The target is a DUF4065 domain-containing protein from Synechococcus.

Target sequence: MSLMESSAMAVPVLRAGKHLAKMSGWTYSNLEMQKILYISHMVYLGQLHEPLLEGNFEAWDYGPVHPELYHHLSSYGAKSIPESAFENIKDLNKITHSKEMAVLKGVARNFHHPSGPTLIGITHQAKGAWRKRYKPETRGIIISNSDVFEEYEKRYTDQQQQTVRQ

Starting nanobody, numbered sequentially along the chain: EVQLVESGGGLVQPGGSLRLSCAASDYKVSDYDMGWYRQAPGKGREFVAAIFFTGFTIYADSVKGRFTISRDNSKNTVYLQMNSLRAEDTAVYYCAAGNILLGGGPYWGQGTQVTVSS

Folding the sequences together gives this model.
């Protein structure tokens, strides 16, 4: 345990992905799940100072991608991911994973908000972690948890500066 | 257009309690980071407490253990329960709303006066 005597530990991406897909009623595609999970990871890091997900995202053409999740879901192409894709994956536990579930729920709701950003726009921000690391001809570029945390802090700082503009 | 309306301020004796309310219009409070700030005369605005859209809460050191922020999504309202009030808590209390994912904001209410005096 890095900071406290609790059961709060990074979760496997497939368990988080299953929970997210189930919450949507099995309507998200692979790419949509990648983007929502990336933002959830960023929010969790920023607010709790701990990683939500095990492993790292990588900088791919369409934005941040968690390779383990992508590979697991690749056979579905652009289609919605069905429950059968997660047949052998355990659900998140309501008691021990309540913080993780709260972040996934909150972030997913924000992407459905009428004033919300597009999934592409939010992950391709000029000062974001993906933009910082992405190189078109290089595969496997890691987006570290530090990179993701810095993105959260930068977004927060940028919002604070908007307060002065009356 | 986001509007925030604070209520529940008043005059209270030291050691007393008040509950502030912040009602929001045109959006769900559960989609935003909601916060309370306060400003005493001649002073800068000071952070008091926040509840993030995730439900996580944070508090300024000066109010930990005495104040509790909470959210009632069915009433679209955020509360600040203030117990064991002290003279130094006297201020205008402002509700604020923001969300780094949605842009815009932060948005501020007009404030409600809390006076702690014997």
């Amino acid at each position: 345990m890095s900071l406290m005597e609790s059961s709060a530990m990074a979760v496997p991406v497939l368990r988080a992905g299953k929970h997210l897909a189930k919450m949507s009623g099995w309507t998200y595609s692979n790419l949509e799940m990648q983007k929502i999970l990336y933002i959830s990871h960023m929010v969790y890091l920023g607010q709790l100072h701990e990683p939500l997900l095990e492993g790292n995202f990588e900088a791919w053409d369409y934005g941040p991608v968690h390779p383990e999740l992508y590979h697991h879901l690749s056979s579905y192409g652009a289609k919605s991911i069905p429950e059968s894709a997660f047949e052998n994956i355990k659900d998140l536990n309501k008691i021990t994973h309540s913080k993780e579930m709260a972040v996934l729920k909150g972030v997913a709701r924000n992407f459905h908000h009428p004033s919300g950003p597009t999934l592409i726009g939010i992950t391709h921000q000029a000062k974001g972690a993906w933009r910082k690391r992405y190189k078109p001809e290089t595969r496997g570029i890691i987006i570290s948890n530090s990179d993701v945390f810095e993105e959260y802090e930068k977004r927060y700082t940028d919002q604070q500066q908007q307060t002065v503009r009356q | 257009e986001v509007q925030l309306v604070e209520s529940g301020g008043g005059l209270v004796q030291p050691g007393g309690s008040l509950r502030l309310s912040c009602a929001a219009s045109d959006y769900k409070v559960s989609d935003y980071d909601m916060g309370w700030y306060r400003q005493a005369p001649g002073k800068g605005r000071e952070f008091v407490a926040a509840i993030f859209f995730t439900g996580f809460t944070i508090y300024a050191d000066s109010v930990k253990g005495r104040f509790t922020i909470s959210r009632d999504n069915s009433k679209n309202t955020v509360y600040l329960q203030m117990n064991s009030l002290r003279a130094e808590d006297t201020a205008v209390y402002y509700c604020a709303a923001g969300n780094i994912l949605l842009g815009g904001g932060p948005y501020w209410g007009q404030g409600t006066q809390v006076t702690v005096s014997s």

All structures and outcomes here are model predictions, and experiments might show something different.

The first step is S30D/G105A. The binder's Ser30, in CDR1, makes a backbone hydrogen bond to target Arg109, while Gly105 in CDR3 grazes target Gln162. Introducing these swaps sharply lowers predicted affinity, so the starting design remains the parent. The variant cannot be placed reliably, leaving no contacts to explain why an aspartate near an arginine fails to help, or which swap is responsible.

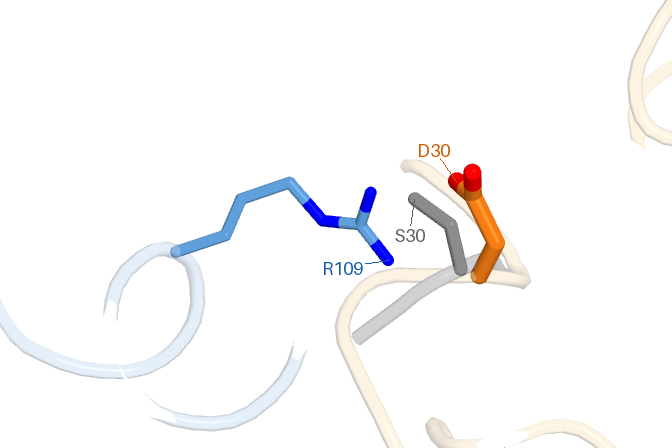
S30D beside target Arg109, with the old side chain gray, the new one orange and target residues blue. In every panel, a dashed line is a polar contact in that particular model; a bond that most other predictions lack is treated as absent in the text.

Next is T54I, in CDR2, where the threonine hydrogen-bonds to target Gln47 and rests against Val103. Assuming the binder acquires it, the modelled complex is far less stable, and the swap is dropped. No dependable binding mode emerges. Isoleucine keeps threonine's branching but adds bulk and lacks the hydroxyl, so the site probably wants a small polar partner for Gln47.

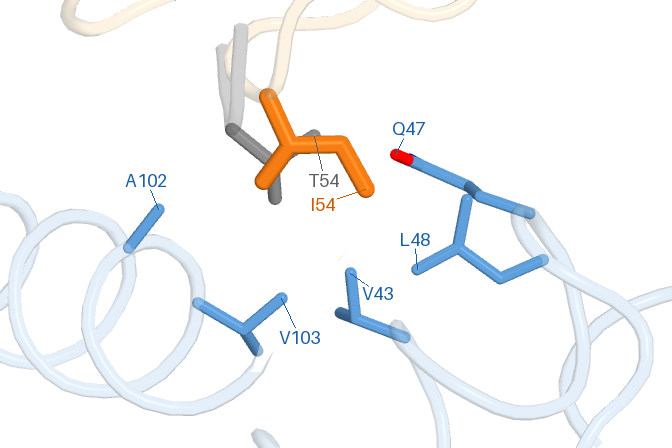
T54I among target Val43, Gln47, Leu48, Ala102 and Val103.

L101G/G105A changes CDR3, where Leu101 lies against target Ile39, Asn110 and Ile122, and Gly105 is marginal. Relative to the parent, this makes a much poorer predicted binder, with no settled position on the target. Removing a hydrophobic anchor and loosening the loop is a plausible cause, though G105A is not tested separately.

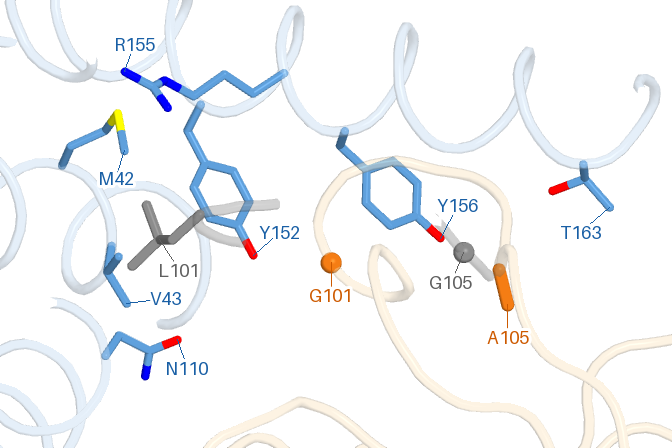
L101G/G105A laid onto the parent's pose, near target Met42, Val43, Asn110, Tyr152 and Tyr156.

I58R replaces a CDR2 isoleucine that has no lasting contact with the target. Introducing it greatly raises predicted affinity, and this variant becomes the parent. Arg58 hydrogen-bonds to the target's Gly46 backbone and to His49. Its long side chain apparently reaches polar groups that isoleucine could neither reach nor bond with, turning an idle position into part of the interface.

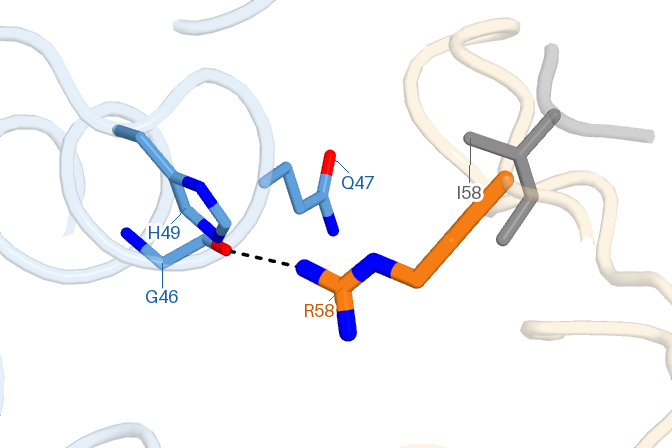
I58R with target Gly46, Gln47 and His49.

In F52L/T54S/F56S/N99L, the binder's Phe52 and Thr54 both engage target Gln47, Phe56 covers Gln47, Leu48, Lys99 and Val103, and Asn99 hydrogen-bonds to Asn110 and Gln159. With these swaps the complex is expected to be less stable, so the parent stays. The nanobody binds in a different pose: Leu52 and Ser54 still meet Gln47, Ser56 loses steady contact, and Leu99 lies against target Val107 and Asn110. Shrinking so much of CDR2 at once may leave it poorly seated, but no single swap can be blamed.

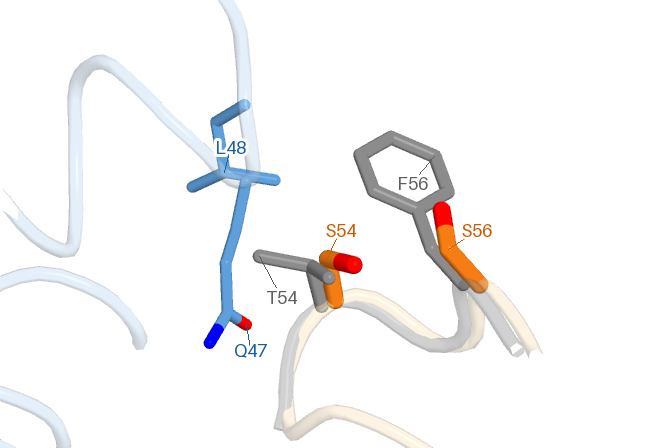
T54S/F56S near target Gln47 and Leu48, with the old binder laid onto the new pose.

F56T/L101I alters the binder's Phe56, spread over the target's Gln47 and Leu48 patch, and Leu101, which touches Ile39 and Asn110. The pair makes a better predicted binder than the parent and is carried forward. The pose shifts. Thr56 hydrogen-bonds to the Gln47 backbone, while Ile101 settles among target Met42, Val43, Tyr152 and Arg155, bonding to that arginine through its own backbone. The binder's Phe52 gains target Tyr156, though Arg58 loses His49. A better seat for CDR3 and the new CDR2 bond may together outweigh the lost aromatic surface.

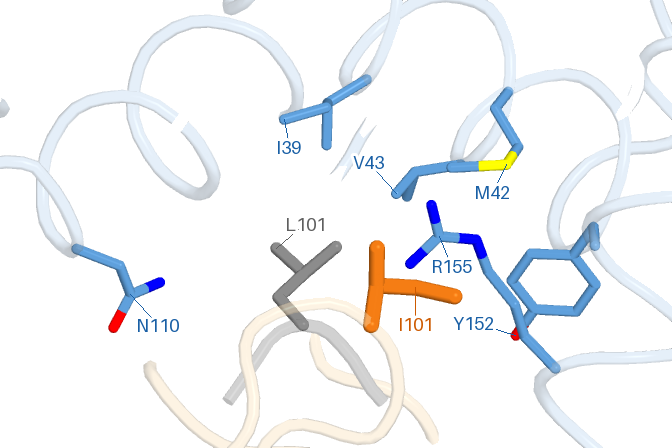
L101I with target Ile39, Met42, Val43, Asn110, Tyr152 and Arg155.

D33R reverses the charge of a CDR1 aspartate that only brushes target Gln47. Introducing it lowers predicted affinity steeply, and it is not kept. Arg33 merely skims target Tyr156 and Gln160, and the pose moves, breaking the hydrogen bonds from binder Tyr37 to Gln160 and from Thr56 to Gln47. A lightly engaged position can still be short of room, and arginine probably pushes the partners out of register.

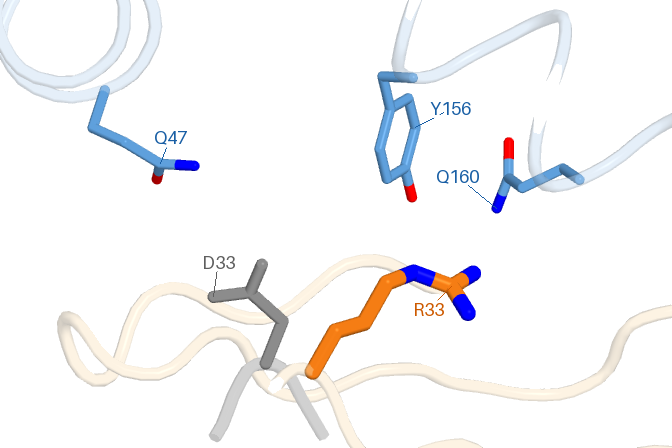
D33R with target Gln47, Tyr156 and Gln160.

The next step is F53L/N99L/G103V/G105L. The binder's Phe53 sits on target Val43 and Val103, Asn99 now only grazes Asn110 and Gln159, and neither glycine makes steady contact. Assuming the binder acquires all four, the computed complex is more stable, and this becomes the parent. Leu53 lies over target Gly106, and Leu99 against Val107 and Asn110. The binder's new Val103 and Leu105 touch only lightly, while its Asp31 gains a salt bridge to target Lys105. Better hydrophobic cover of this helix could explain the gain, as could a stiffer CDR3; the credit belongs to the set.

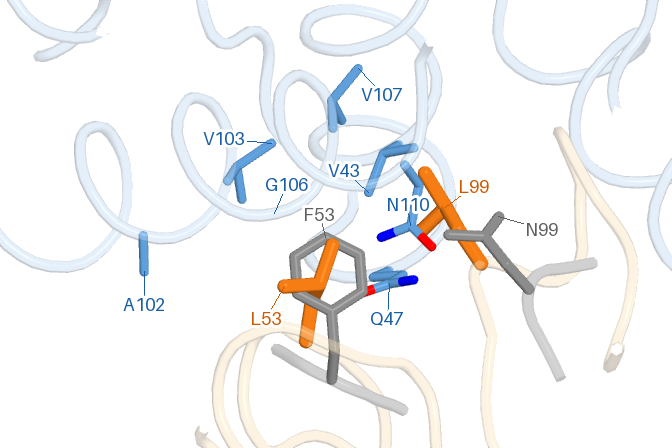
F53L/N99L with target Val43, Val103, Gly106, Val107 and Asn110.

L53M/T54D changes Leu53, over target Gly106, and Thr54, which hydrogen-bonds to Gln47 and touches Leu48. Against the parent, the result is a far poorer predicted binder, and it is set aside. No reliable pose is found. A charge beside Leu48 may be costly, which would fit a narrow preference at binder position 54, but the methionine could contribute too.

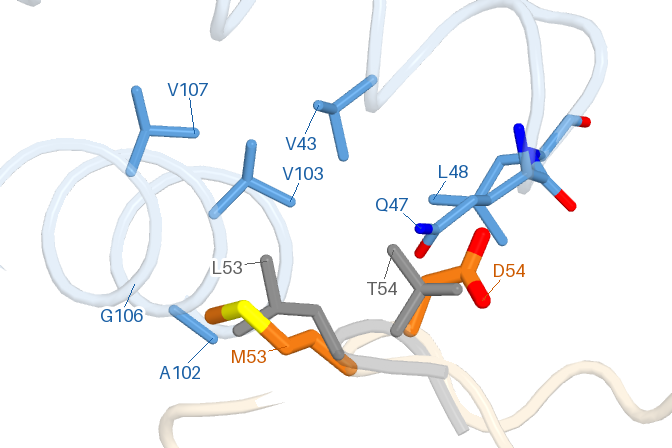
L53M/T54D laid onto the parent's pose, near target Gln47, Leu48, Val103 and Gly106.

F52M replaces the CDR2 ring that contacts target Gln47 and Tyr156. Introducing it leaves predicted affinity about the same, so the parent keeps Phe52. Methionine reaches the same partners, and binder Leu53 adds a backbone hydrogen bond to Gln47. Hydrophobic bulk seems to matter more here than aromaticity.

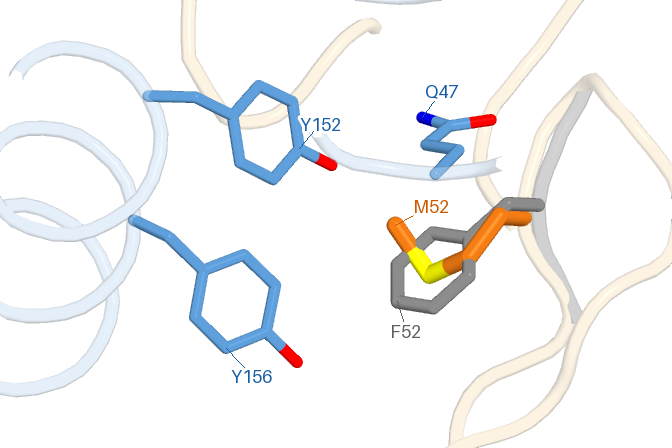
F52M with target Gln47, Tyr152 and Tyr156.

Y107H concerns a CDR3 tyrosine that leans on target His113 and hydrogen-bonds to it. With this swap the modelled complex is about as stable as before, and the parent is unchanged. Histidine preserves both interactions, suggesting that either polar ring can serve.

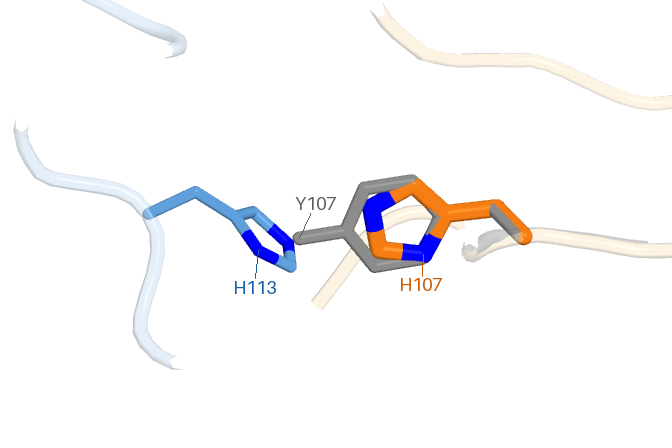
Y107H beside target His113.

K28P/Y32F falls in CDR1, where Lys28 sits near the like charge of target Lys105 and Tyr32 rests on Asn110. Relative to the parent, it gives an equivalent predicted binder and is not adopted. Pro28 just brushes target Lys105 and Arg109, and Phe32 contacts Arg109 and Asn110. Unless the effects cancel, neither the charge repulsion nor the tyrosine hydroxyl counts for much.

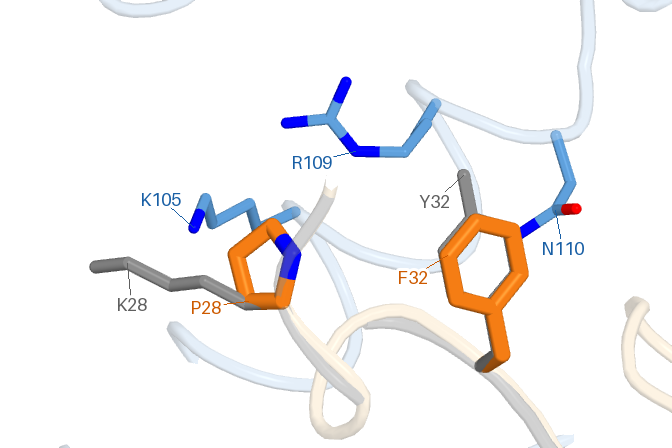
K28P/Y32F with target Lys105, Arg109 and Asn110.

Then comes Y32H/L99M/I100V/I101Y. The binder's Tyr32 touches target Asn110, Leu99 touches Val107 and Asn110, Ile100 lies on Tyr156 and Gln159, and Ile101 sits among Val43, Tyr152, Arg155 and Tyr156. Introducing the set lowers predicted affinity, so the parent stands. The replacements largely keep those partners, and His32 and Tyr101 even add hydrogen bonds, to Asn110 and Gln47 respectively. However, binder Asp33 loses its bond to Gln47, and Leu102 leaves target Pro117. The tyrosine may crowd its site and compete for Gln47, though that effect is not isolated.

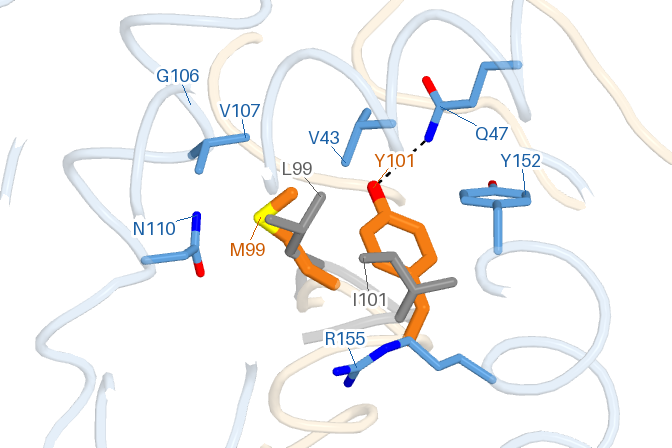
L99M/I101Y with target Val43, Gln47, Val107, Asn110, Tyr152 and Arg155.

L53S shortens the CDR2 leucine covering target Gly106. Assuming the binder acquires it, the complex is predicted to be less stable, and Leu53 stays. Serine makes only glancing contact with target Gln47 and Val103. Binder Thr54 also loses its backbone bond to Gln47, and Asp31 no longer nestles against Arg109. A glycine leaves a hollow on a helix surface, and filling it with leucine probably steadies the neighboring contacts.

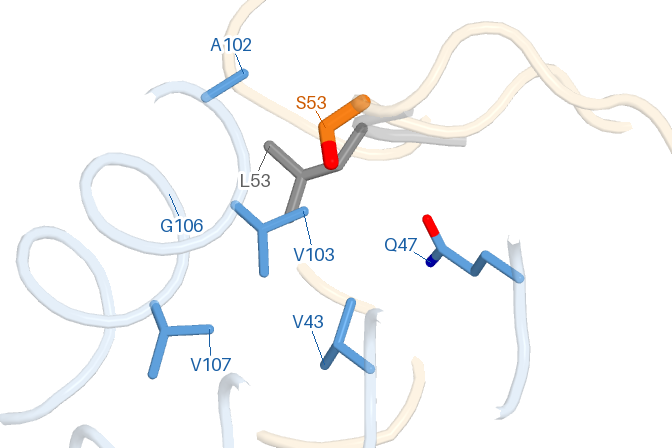
L53S with target Gln47, Val103, Gly106 and Val107.

K28Y/D31N removes opposite charges from CDR1: Lys28, near target Lys105, and Asp31, which forms salt bridges with Lys105 and Arg109. The variant is predicted to bind about as well as the parent, which is retained. Tyr28 makes no persistent contact, and Asn31 forms a backbone hydrogen bond to target Asn110. The salt bridges may be worth little in water, or their loss may be offset by the new bond and the relieved repulsion.

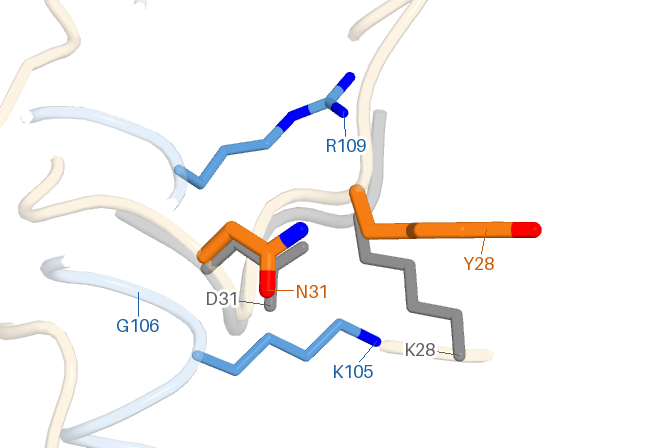
K28Y/D31N with target Lys105, Gly106 and Arg109.

L53S/R58V/I101W/Y107M spans CDR2 and CDR3. Leu53 covers target Gly106, Arg58 now pairs with Glu153 and lies along Tyr156, Ile101 occupies the site by Val43 and Tyr152, and Tyr107 bonds to His113. Introducing these swaps greatly lowers predicted affinity, and none is kept. The variant finds no convincing placement. L53S is already unfavorable alone, and losing the arginine while forcing tryptophan into an isoleucine's space plausibly adds to the damage.

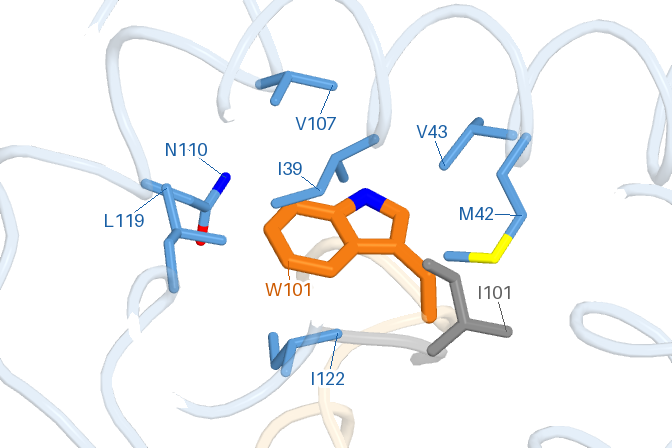
I101W with target Ile39, Met42, Val43, Val107, Asn110 and Ile122.

L53A/V103I changes the binder's Leu53, on target Gly106, and its Val103, which skims Asn110, His113, Ser115 and Gly116. With both, the computed complex is less stable, so the parent holds. Ile103 sits more firmly against Asn110 and His113, but Ala53 scarcely reaches Gln47. Binder Asp31 and Thr54 lose the same contacts as with L53S, and Tyr32 leaves Asn110. That resemblance points to the shortened residue 53 as the likelier cause.

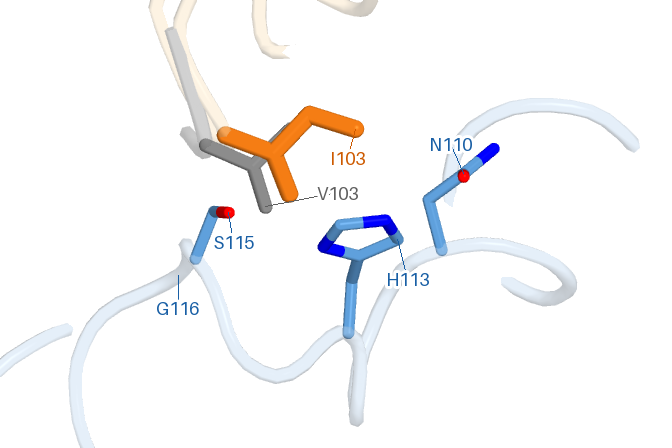
V103I with target Asn110, His113, Ser115 and Gly116.

In L53R/T54V/R58K/P106T, the outgoing Leu53 covers target Gly106, Thr54 bonds to Gln47, Arg58 pairs with Glu153, and Pro106 rests on His113. Relative to the parent, this makes a much poorer predicted binder, and it is discarded. The pose shifts. Lys58 keeps the salt bridge and Arg53 bonds to the backbone of target Ala102, but Val54 retains only Leu48, Thr106 disengages, and binder Asp31 loses target Lys105. Valine has threonine's shape without its hydroxyl, so the missing Gln47 bonds are a reasonable suspect, although the other swaps confound it.

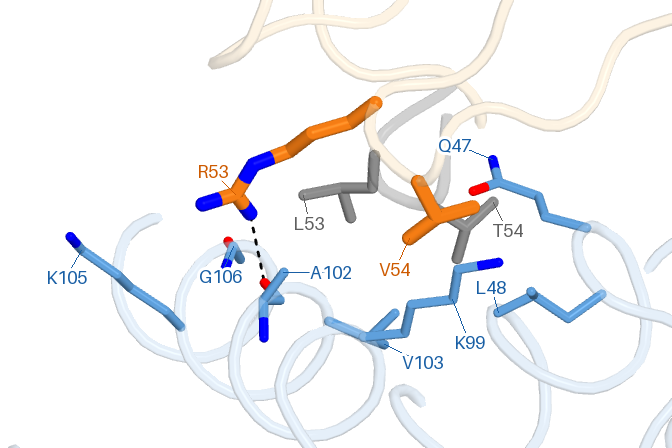
L53R/T54V with target Gln47, Leu48, Ala102, Lys105 and Gly106.

The best design overall carries I58R, F56T/L101I and F53L/N99L/G103V/G105L. It has a confidently modelled interface and is predicted to bind far better than the starting nanobody.

Final sequence: EVQLVESGGGLVQPGGSLRLSCAASDYKVSDYDMGWYRQAPGKGREFVAAIFLTGTTRYADSVKGRFTISRDNSKNTVYLQMNSLRAEDTAVYYCAAGLIILVGLPYWGQGTQVTVSS

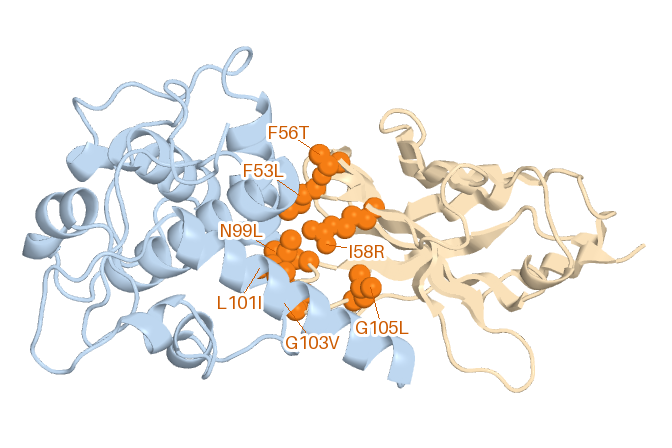
The final complex, with the target pale blue, the binder pale orange and side chains that differ from the start as orange spheres.

The predictions favor a binder that combines medium-sized hydrophobic side chains on the target's helices with polar partners around its Gln47. In CDR2, that means threonines at 54 and 56 bonding to Gln47, leucine at 53 over target Gly106, and phenylalanine or methionine at 52. Arginine at 58, the clearest single gain, ends up against target Glu153 and Tyr156. In CDR3, the favored arrangement has Leu99 on target Val107 and Asn110, Ile100 on Tyr156, Ile101 between Val43 and Tyr152, and a polar ring at 107 for His113. The binder's framework extends the interface, with Tyr37, Arg45 and Trp108 gathered around target Thr163.

CDR1 positions 28, 31 and 32 appear more forgiving. The predictions argue most directly against arginine at 33, a small side chain at 53 and isoleucine at 54, where every replacement tried belongs to a poorer design. Glycine or a large aromatic at 101 also looks best avoided, although those appear only alongside other swaps.